# Fitting a minibinder to the PadR N-terminal domain

A protein surface that mixes hydrocarbon with charge poses a chemical problem: a binder must cover the nonpolar patches without stranding polar groups away from water or crowding like charges together. The target here, a transcription regulator PadR N-terminal domain-containing protein, presented such a surface to an 85-residue minibinder.

Target sequence: MDDLTEMLKGTLEGCVLEIIGSEEIYGYAITRRLNELGFVDVIEGTVYTILLRLEKNGLVQVTKRPSEVGPPRKFYALNDAGRAELATFWAKWEYISSRINKLREGGE

Starting binder sequence: GDEDANFDGLLSDEDDEPFAPHFEYLINLGLTDTTSPASIRAARRIVRRISAYMGDPDPTDAQVTAFTNLLLRRMRRYLARRAAQ

This is the structural model for those sequences.
């Protein structure tokens, strides 16, 4: 069974925050980054929904920039609240992953 | 299984309010049967517009279909909630 959904709940938002935190970026580029990492079932609609939630929760700043062919693109960057949320995500991830790795390597 | 192929379960209990203008647009056109060809065509147009704003002005048919299915699932939830009020 390759369904990672239950293990990934809440984690995908953290991945999106990390991608946004490294550069100002637009939704399709975020989706492509996730697919290239191996999250091939993540679609633009999933990323769009996450981005709307981040915006509603005040974690990102949004700007619109002109595009060569088409409507302006929405670009996302983390504000201070978003950076704090990203730091919290990594602290939680590091704690959990280090404990699980200790079990695999013979435990404590 | 294959019933779990999409990542809808990764989304937290997100408020449907950001989508509400799209849903009200469809309702105002009389497109409340989310299985009808007319509703699906209208939803696909909305998805293409959103994809363009996300920076993908030429999504593949498979990408549009997957996003349309997500949008229509959320619309059905919105309609059910609207009817219960």
């Amino acid at each position: 069974m390759d369904d990672l959904t239950e293990m990934l709940k809440g984690t995908l938002e953290g991945c999106v925050l990390e991608i946004i935190g490294s550069e100002e970026i637009y939704g399709y580029a975020i989706t492509r980054r996730l697919n290239e990492l191996g999250f091939v079932d993540v679609i633009e609609g999933t990323v769009y929904t996450i981005l709307l939630r981040l915006e509603k929760n005040g974690l990102v700043q949004v700007t619109k920039r002109p595009s060569e062919v088409g409507p302006p693109r929405k670009f996302y960057a983390l504000n201070d609240a978003g950076r704090a949320e990203l730091a919290t995500f990594w602290a939680k991830w590091e704690y959990i992953s280090s404990r699980i790795n200790k079990l695999r390597e013979g435990g404590e | 299984g294959d019933e779990d192929a999409n990542f809808d379960g990764l989304l937290s209990d997100e408020d449907d309010e950001p989508f509400a203008p799209h849903f009200e647009y469809l309702i105002n056109l009389g497109l409340t049967d989310t299985t009808s060809p007319a509703s699906i065509r209208a939803a696909r147009r909305i998805v293409r517009r959103i994809s363009a704003y996300m920076g993908d002005p030429d999504p593949t048919d498979a990408q549009v279909t997957a996003f349309t299915n997500l949008l229509l699932r959320r619309m059905r939830r919105y309609l059910a909630r609207r009817a219960a009020q």

All structures and outcomes below were computed predictions, and none was measured in a laboratory.

In the starting model, the binder lay along a target helix bearing Glu44, Tyr48, Thr49 and Leu52. It approached with an N-terminal loop, three helices and the loop following helix 2. Each trial compared one mutation with the incumbent, the best design up to that point.

## The binder's loops

Trial 1 tested D56T, which kept predicted binding steady. Binder Asp56, in the loop after helix 2, lay against target Tyr28 and Glu44, bringing two negative charges close. Threonine kept both neighbours and hydrogen-bonded to Glu44, while binder Pro57 came against Tyr28. The exchange looked chemically sensible, but it brought no clear advantage, and the starting design remained the incumbent.

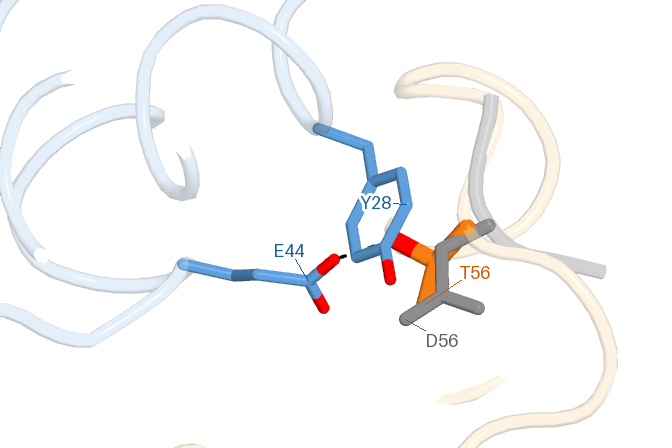
D56T beside target Tyr28 and Glu44, with the old side chain gray, the new one orange and target residues blue. Dashes in these pictures mark polar contacts in a single prediction; the discussion ignores those that don't recur across predictions.

With G55M, in trial 2, the binder was expected to hold the target much as before. Binder Gly55 only grazed target Tyr26, Tyr28 and Arg73. Methionine reached target Gly27, Glu44, Val47 and Tyr48, the patch already used by binder Met54, and made a backbone hydrogen bond to Arg73. Binder Tyr53 and Met54 gained contact with target Lys74, but the losses included Met54's packing against Gly27 and the hydrogen bond from binder Ser51 to Glu44. Gains and losses may have cancelled, and glycine stayed.

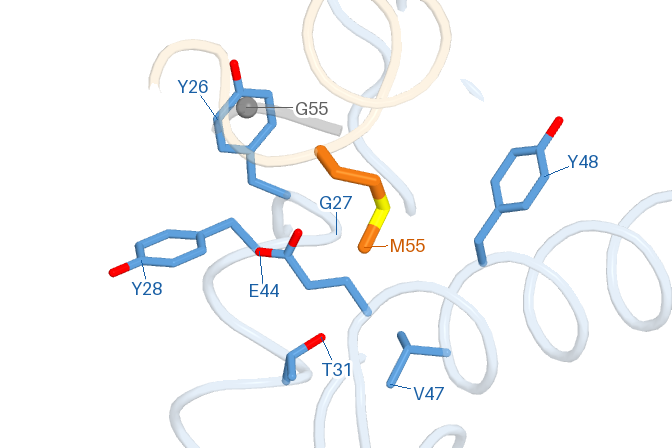
G55M with target Tyr26, Gly27, Tyr28, Glu44, Val47 and Tyr48.

In trial 3, F7R within the N-terminal loop had a neutral influence on modelled binding. Binder Phe7 rested on target Asp41 and Val42, whereas arginine found no lasting partner, even with an acidic residue nearby. The ring's contacts therefore seemed to contribute little. The mutation was not kept.

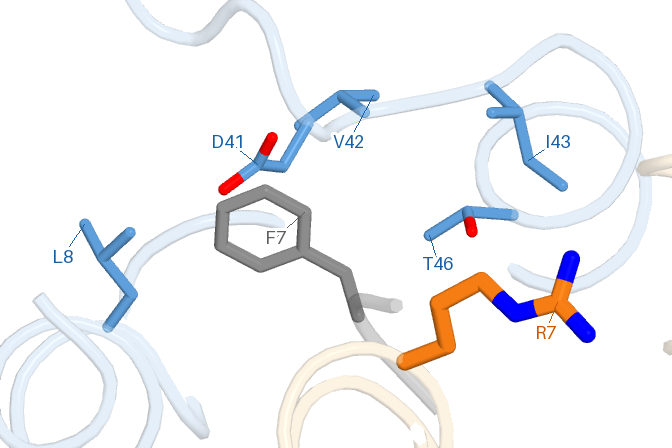
F7R near target Leu8, Asp41, Val42, Ile43 and Thr46.

## Helices 3 and 1 along the target helix

Predicted binding by the A66I variant, in trial 4, trailed that of the incumbent. Binder Ala66, in helix 3, set its methyl group against target Ile43. The variant could not be placed on the target with confidence, so its contacts were unknown. A bulkier, branched side chain may have been too large for this close approach, and alanine was retained.

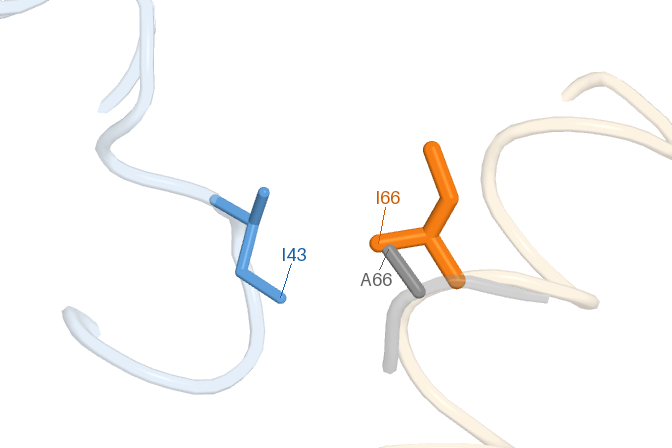
A66I beside target Ile43.

The computed verdict on F19R, in trial 5, was that binding worsened greatly. Binder Phe19, in helix 1, lay against target Tyr48 and Thr49, and with arginine there no reliable arrangement of the complex emerged. A flexible, charged side chain was probably a poor substitute for a flat, nonpolar ring.

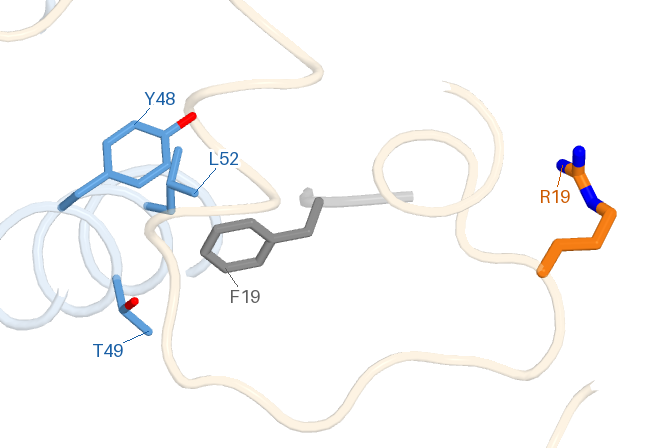
F19R laid onto the earlier design's pose, with target Tyr48, Thr49 and Leu52.

Trial 6 tested F19D, and here predicted binding fell sharply. Aspartate was too short to cover target Tyr48 and Thr49 as a ring could, and again the binder's placement was uncertain. Since both charges fared badly, the likely cause was the loss of nonpolar packing, together with the cost of withdrawing a charge from water. Binder Phe19 stayed.

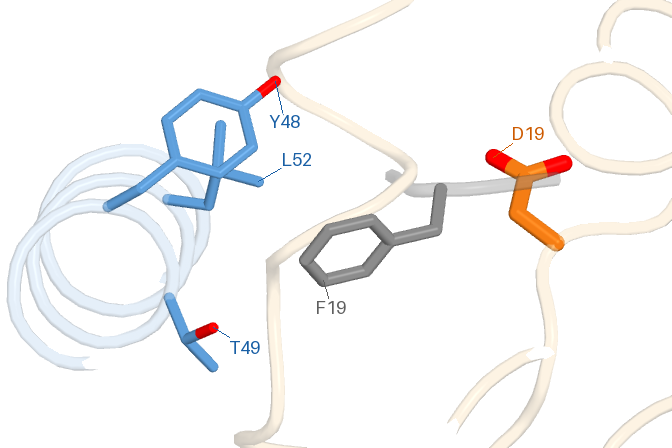
F19D superimposed on the earlier design's pose, with target Tyr48, Thr49 and Leu52.

With E14N, in trial 7, the binder was predicted to bind about as before. Although binder Glu14 also belonged to helix 1, it had no persistent contact with the target, and neither did asparagine.

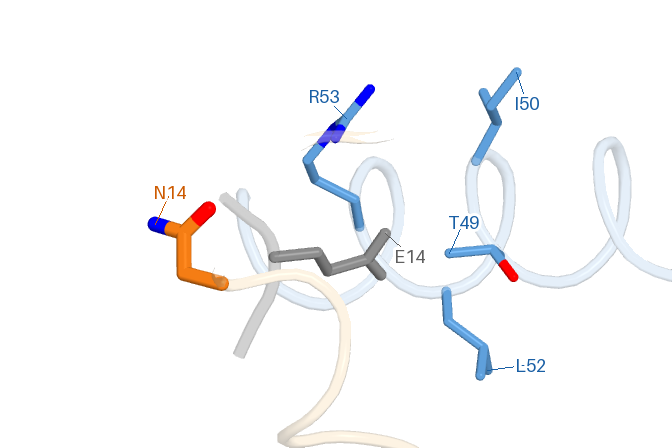
E14N with target Thr49, Ile50, Leu52 and Arg53.

In trial 8, E14T had a neutral influence on computed binding. Threonine likewise found no stable partner. Together, the two trials suggested that the interface depended on neither the charge nor the length of this side chain, and the incumbent was unchanged.

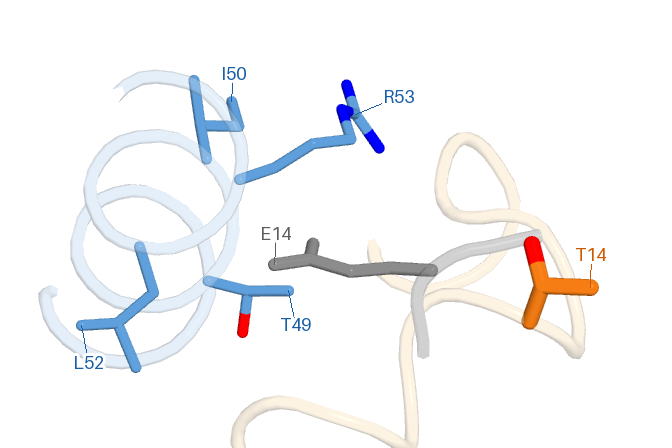
E14T with target Thr49, Ile50, Leu52 and Arg53.

## Around target Glu44 and Arg53

Predicted binding by the D56N variant, in trial 9, far surpassed that of the incumbent. Asparagine preserved the shape of aspartate and its contacts with target Tyr28 and Glu44, but offered Glu44 a hydrogen bond in place of a like charge. Binder Gln63 also gained a hydrogen bond to Tyr28.

Relief of repulsion could not be the whole explanation, because threonine had also removed the charge and bonded to Glu44. The amide may have done so with a geometry better suited to the loop than that of branched threonine. D56N was carried forward.

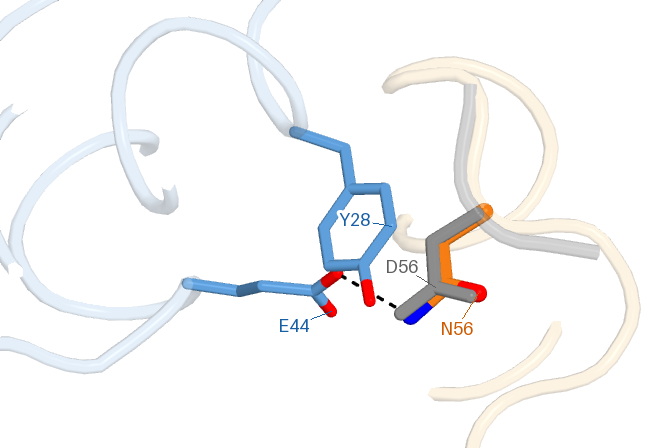
D56N beside target Tyr28 and Glu44.

The verdict on D15Y, in trial 10, was steady predicted binding. In the incumbent, binder Asp15 of helix 1 touched target Thr49 and formed a salt bridge with Arg53. Tyrosine lay against target Thr49, Ile50 and Arg53 and hydrogen-bonded to Glu13 and Arg53. Binder Glu14 took over the salt bridge, while binder Leu10 lost touch with target Leu12. One arrangement had apparently replaced another of similar worth, so aspartate stayed.

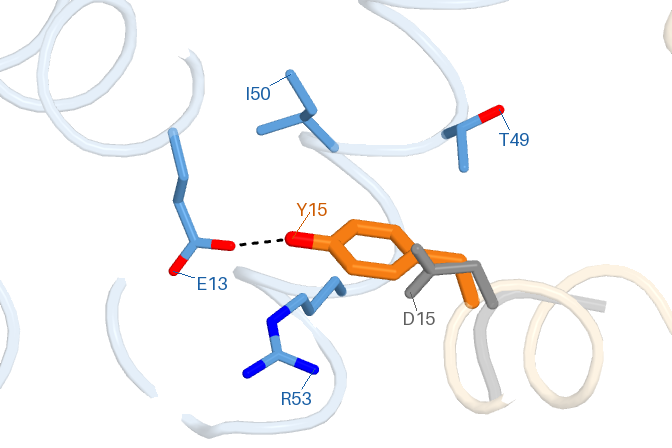
D15Y with target Glu13, Thr49, Ile50 and Arg53.

## Facing target Tyr48 and Leu52

Trial 11 introduced F67V, which lowered modelled binding severely. Binder Phe67, in helix 3, spanned target Glu44, Gly45 and Tyr48. Valine still met Glu44 and Gly45 but fell short of Tyr48, and a new contact between binder Met54 and target Leu51 did not compensate. Glycine leaves a hollow on a helix surface, and the ring probably served to cover it while reaching the tyrosine beyond. Phenylalanine was retained.

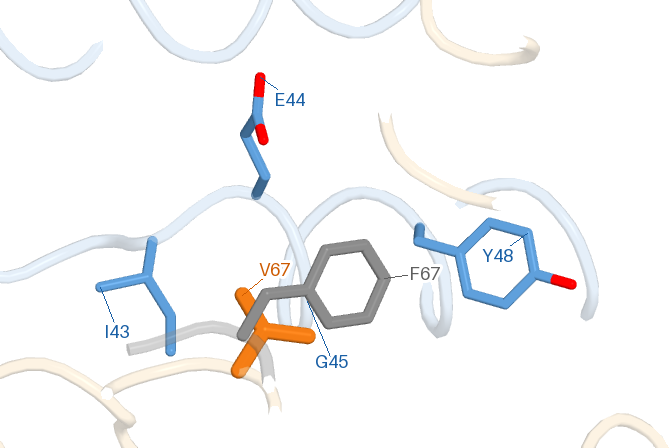
F67V with target Ile43, Glu44, Gly45 and Tyr48.

With P18Y, in trial 12, expected affinity stayed about the same. Binder Pro18, in helix 1, touched only target Leu52, whereas tyrosine extended to Arg53 and Lys56 as well. The broader footprint was not enough to displace the incumbent.

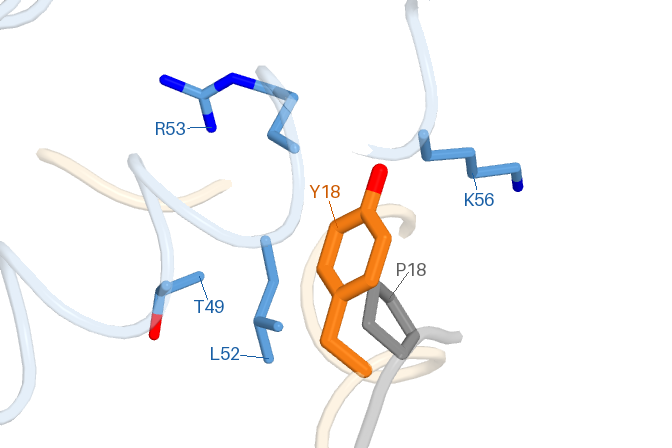
P18Y with target Thr49, Leu52, Arg53 and Lys56.

## The end of helix 2

In trial 13, M54Y within helix 2 disfavored predicted binding. Binder Met54 made backbone-to-backbone hydrogen bonds with target Gly27 and Tyr28 and nestled among Gly27, Glu44, Val47 and Tyr48. Tyrosine kept these interactions, added packing against target Tyr28 and Leu51, and hydrogen-bonded to Thr31 and the backbone of Gly27 and Glu44. The contacts did not explain the decline, though a rigid ring with a polar tip may have suited the pocket less well than pliable methionine. The mutation was dropped.

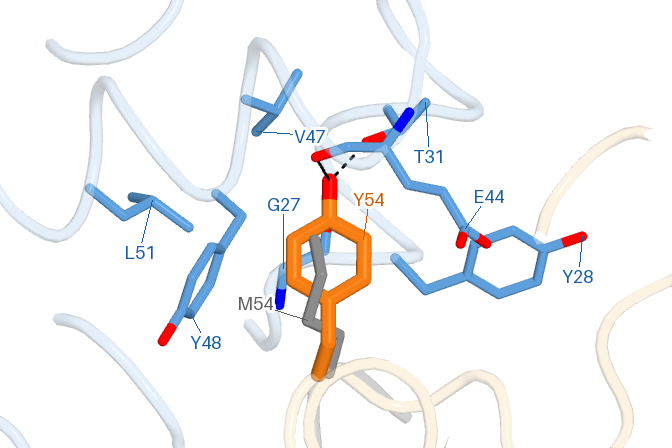
M54Y among target Gly27, Tyr28, Thr31, Glu44, Val47, Tyr48 and Leu51.

Trial 14 repeated G55M, now in the design carrying D56N, and its predicted binding trailed far behind the incumbent's. This time methionine lay on target Tyr26 and Arg73, which glycine had merely brushed. Binder Ala52 and Tyr53 both lost contact with target Pro71, and Tyr53 lost its backbone hydrogen bond with target Lys74. The added bulk seemed to lever the end of helix 2 away, so glycine stayed. A mutation tolerated in one background had proved costly in another.

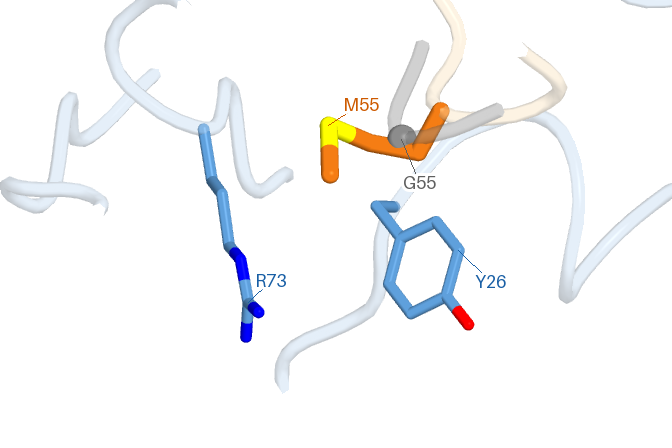
G55M beside target Tyr26 and Arg73.

For M54K, in trial 15, the computed verdict was much worse binding. The variant had no dependable pose to compare with the original. Lysine resembles methionine in length and flexibility, but its charged tip was presumably unwelcome beside target Val47 and Tyr48, despite the nearby Glu44. Binder Met54 was kept.

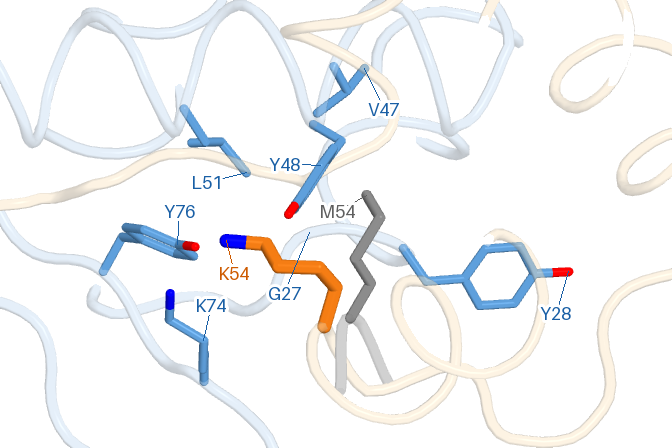
M54K laid onto the earlier design's pose, with target Gly27, Tyr28, Val47, Tyr48 and Leu51.

## The rim of the interface

Trial 16 tested P18L, and here predicted binding rose. Leucine kept proline's contact with target Leu52 and added Arg53 and Lys56, whose long side chains offer hydrocarbon beneath their charged ends. Tyrosine had reached the same residues without benefit, so neither wider contact nor the removal of proline was a sufficient explanation. A compact aliphatic group probably fitted this surface better than a phenol ring. P18L joined D56N in the incumbent.

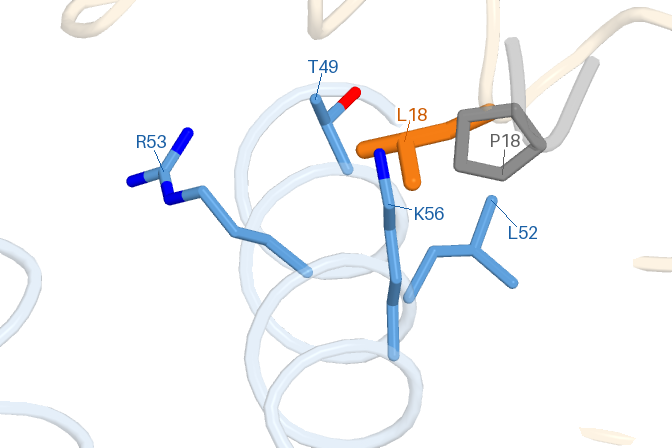
P18L with target Thr49, Leu52, Arg53 and Lys56.

With F7G, in trial 17, the binder was expected to bind about as avidly as before. Binder Phe7 now rested on target Leu8, Asp41 and Val42, while glycine only skimmed Asp41 and Thr46. Binder Leu10 gained contact with Thr46, perhaps offsetting some of the loss. As with F7R, the ring appeared dispensable, though it remained in the incumbent.

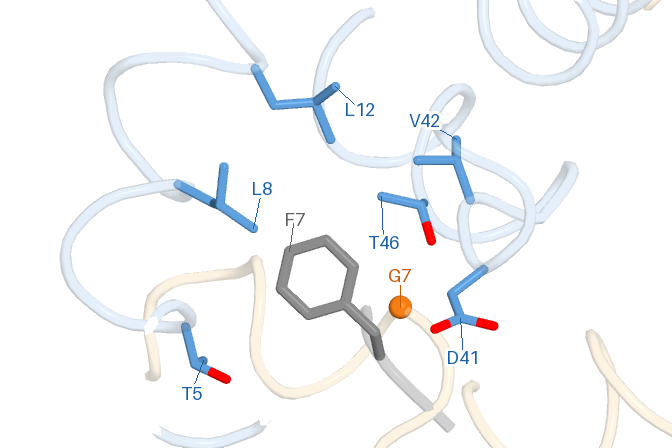
F7G with target Leu8, Asp41, Val42 and Thr46.

In trial 18, Y53E within helix 2 favored modelled binding. Binder Tyr53 lay against target Pro71 and Lys74 and shared a backbone hydrogen bond with the latter. Glutamate gave up Pro71 but preserved the interactions with Lys74. A negative charge may have suited the basic strand bearing target Arg73 and Lys74, although no salt bridge appeared and the contacts alone did not account for the gain. Y53E was carried forward.

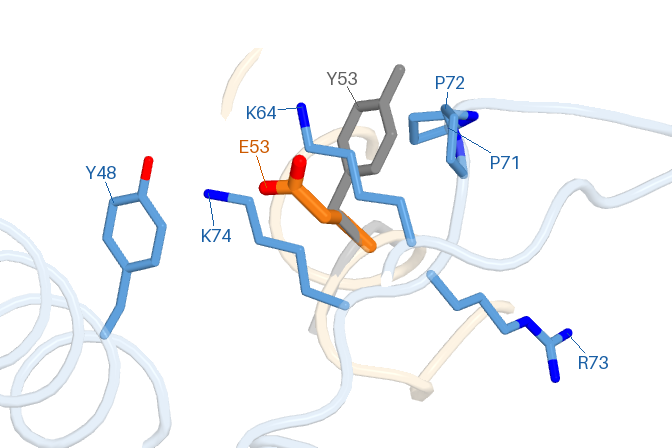
Y53E with target Lys64, Pro71, Pro72, Arg73 and Lys74.

Predicted binding by the G9S variant, in trial 19, resembled that of the incumbent. Binder Gly9, in the N-terminal loop, made glancing contact with target Thr5 and Lys9, and serine just brushed Thr5. Its hydroxyl gained no hydrogen bond to the target, and the mutation was not adopted.

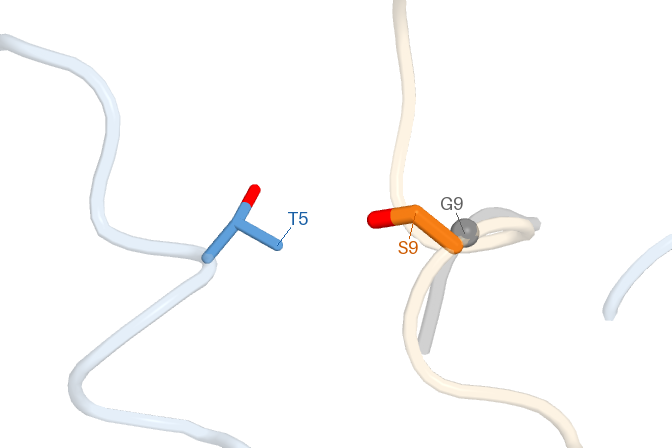
G9S near target Thr5.

## The assembled interface

The best design overall was D56N+P18L+Y53E. Its interface was modelled with confidence, and its predicted binding was far better than that of the starting design.

Final binder sequence: GDEDANFDGLLSDEDDELFAPHFEYLINLGLTDTTSPASIRAARRIVRRISAEMGNPDPTDAQVTAFTNLLLRRMRRYLARRAAQ

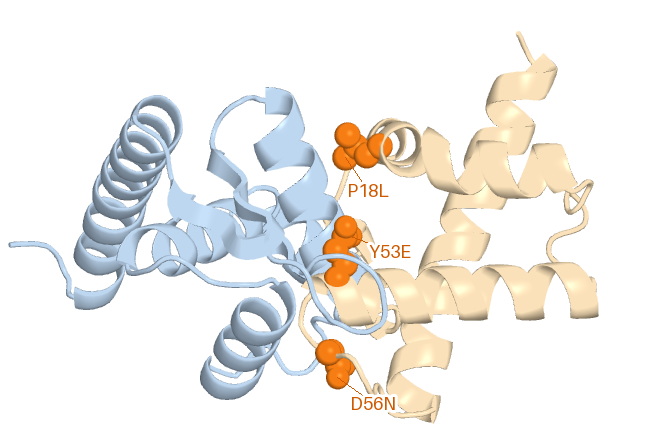
The final complex, with the target pale blue, the binder pale orange and the side chains changed by D56N+P18L+Y53E shown as orange spheres.

The predictions favored a nonpolar core around target Tyr48, supplied by phenylalanines at binder positions 19 and 67 and methionine at 54. Backbone hydrogen bonds from the end of helix 2 to target Gly27, Tyr28 and Lys74 bordered this core. Around it, they favored a neutral amide at position 56 beside target Glu44, leucine at 18 against target Leu52, Arg53 and Lys56, and glutamate at 53 near the basic strand. Binder positions 7, 9, 14 and 15 tolerated the substitutions tried.

The predictions argued against charge at binder position 19, lysine or tyrosine at 54, shortening 67 to valine, and an aspartate at 56 facing target Glu44. Small residues were the safer choice at 55 and 66. Above all, they favored side chains matched in shape and charge to their patch of the target, since extra contacts alone did not ensure a better design.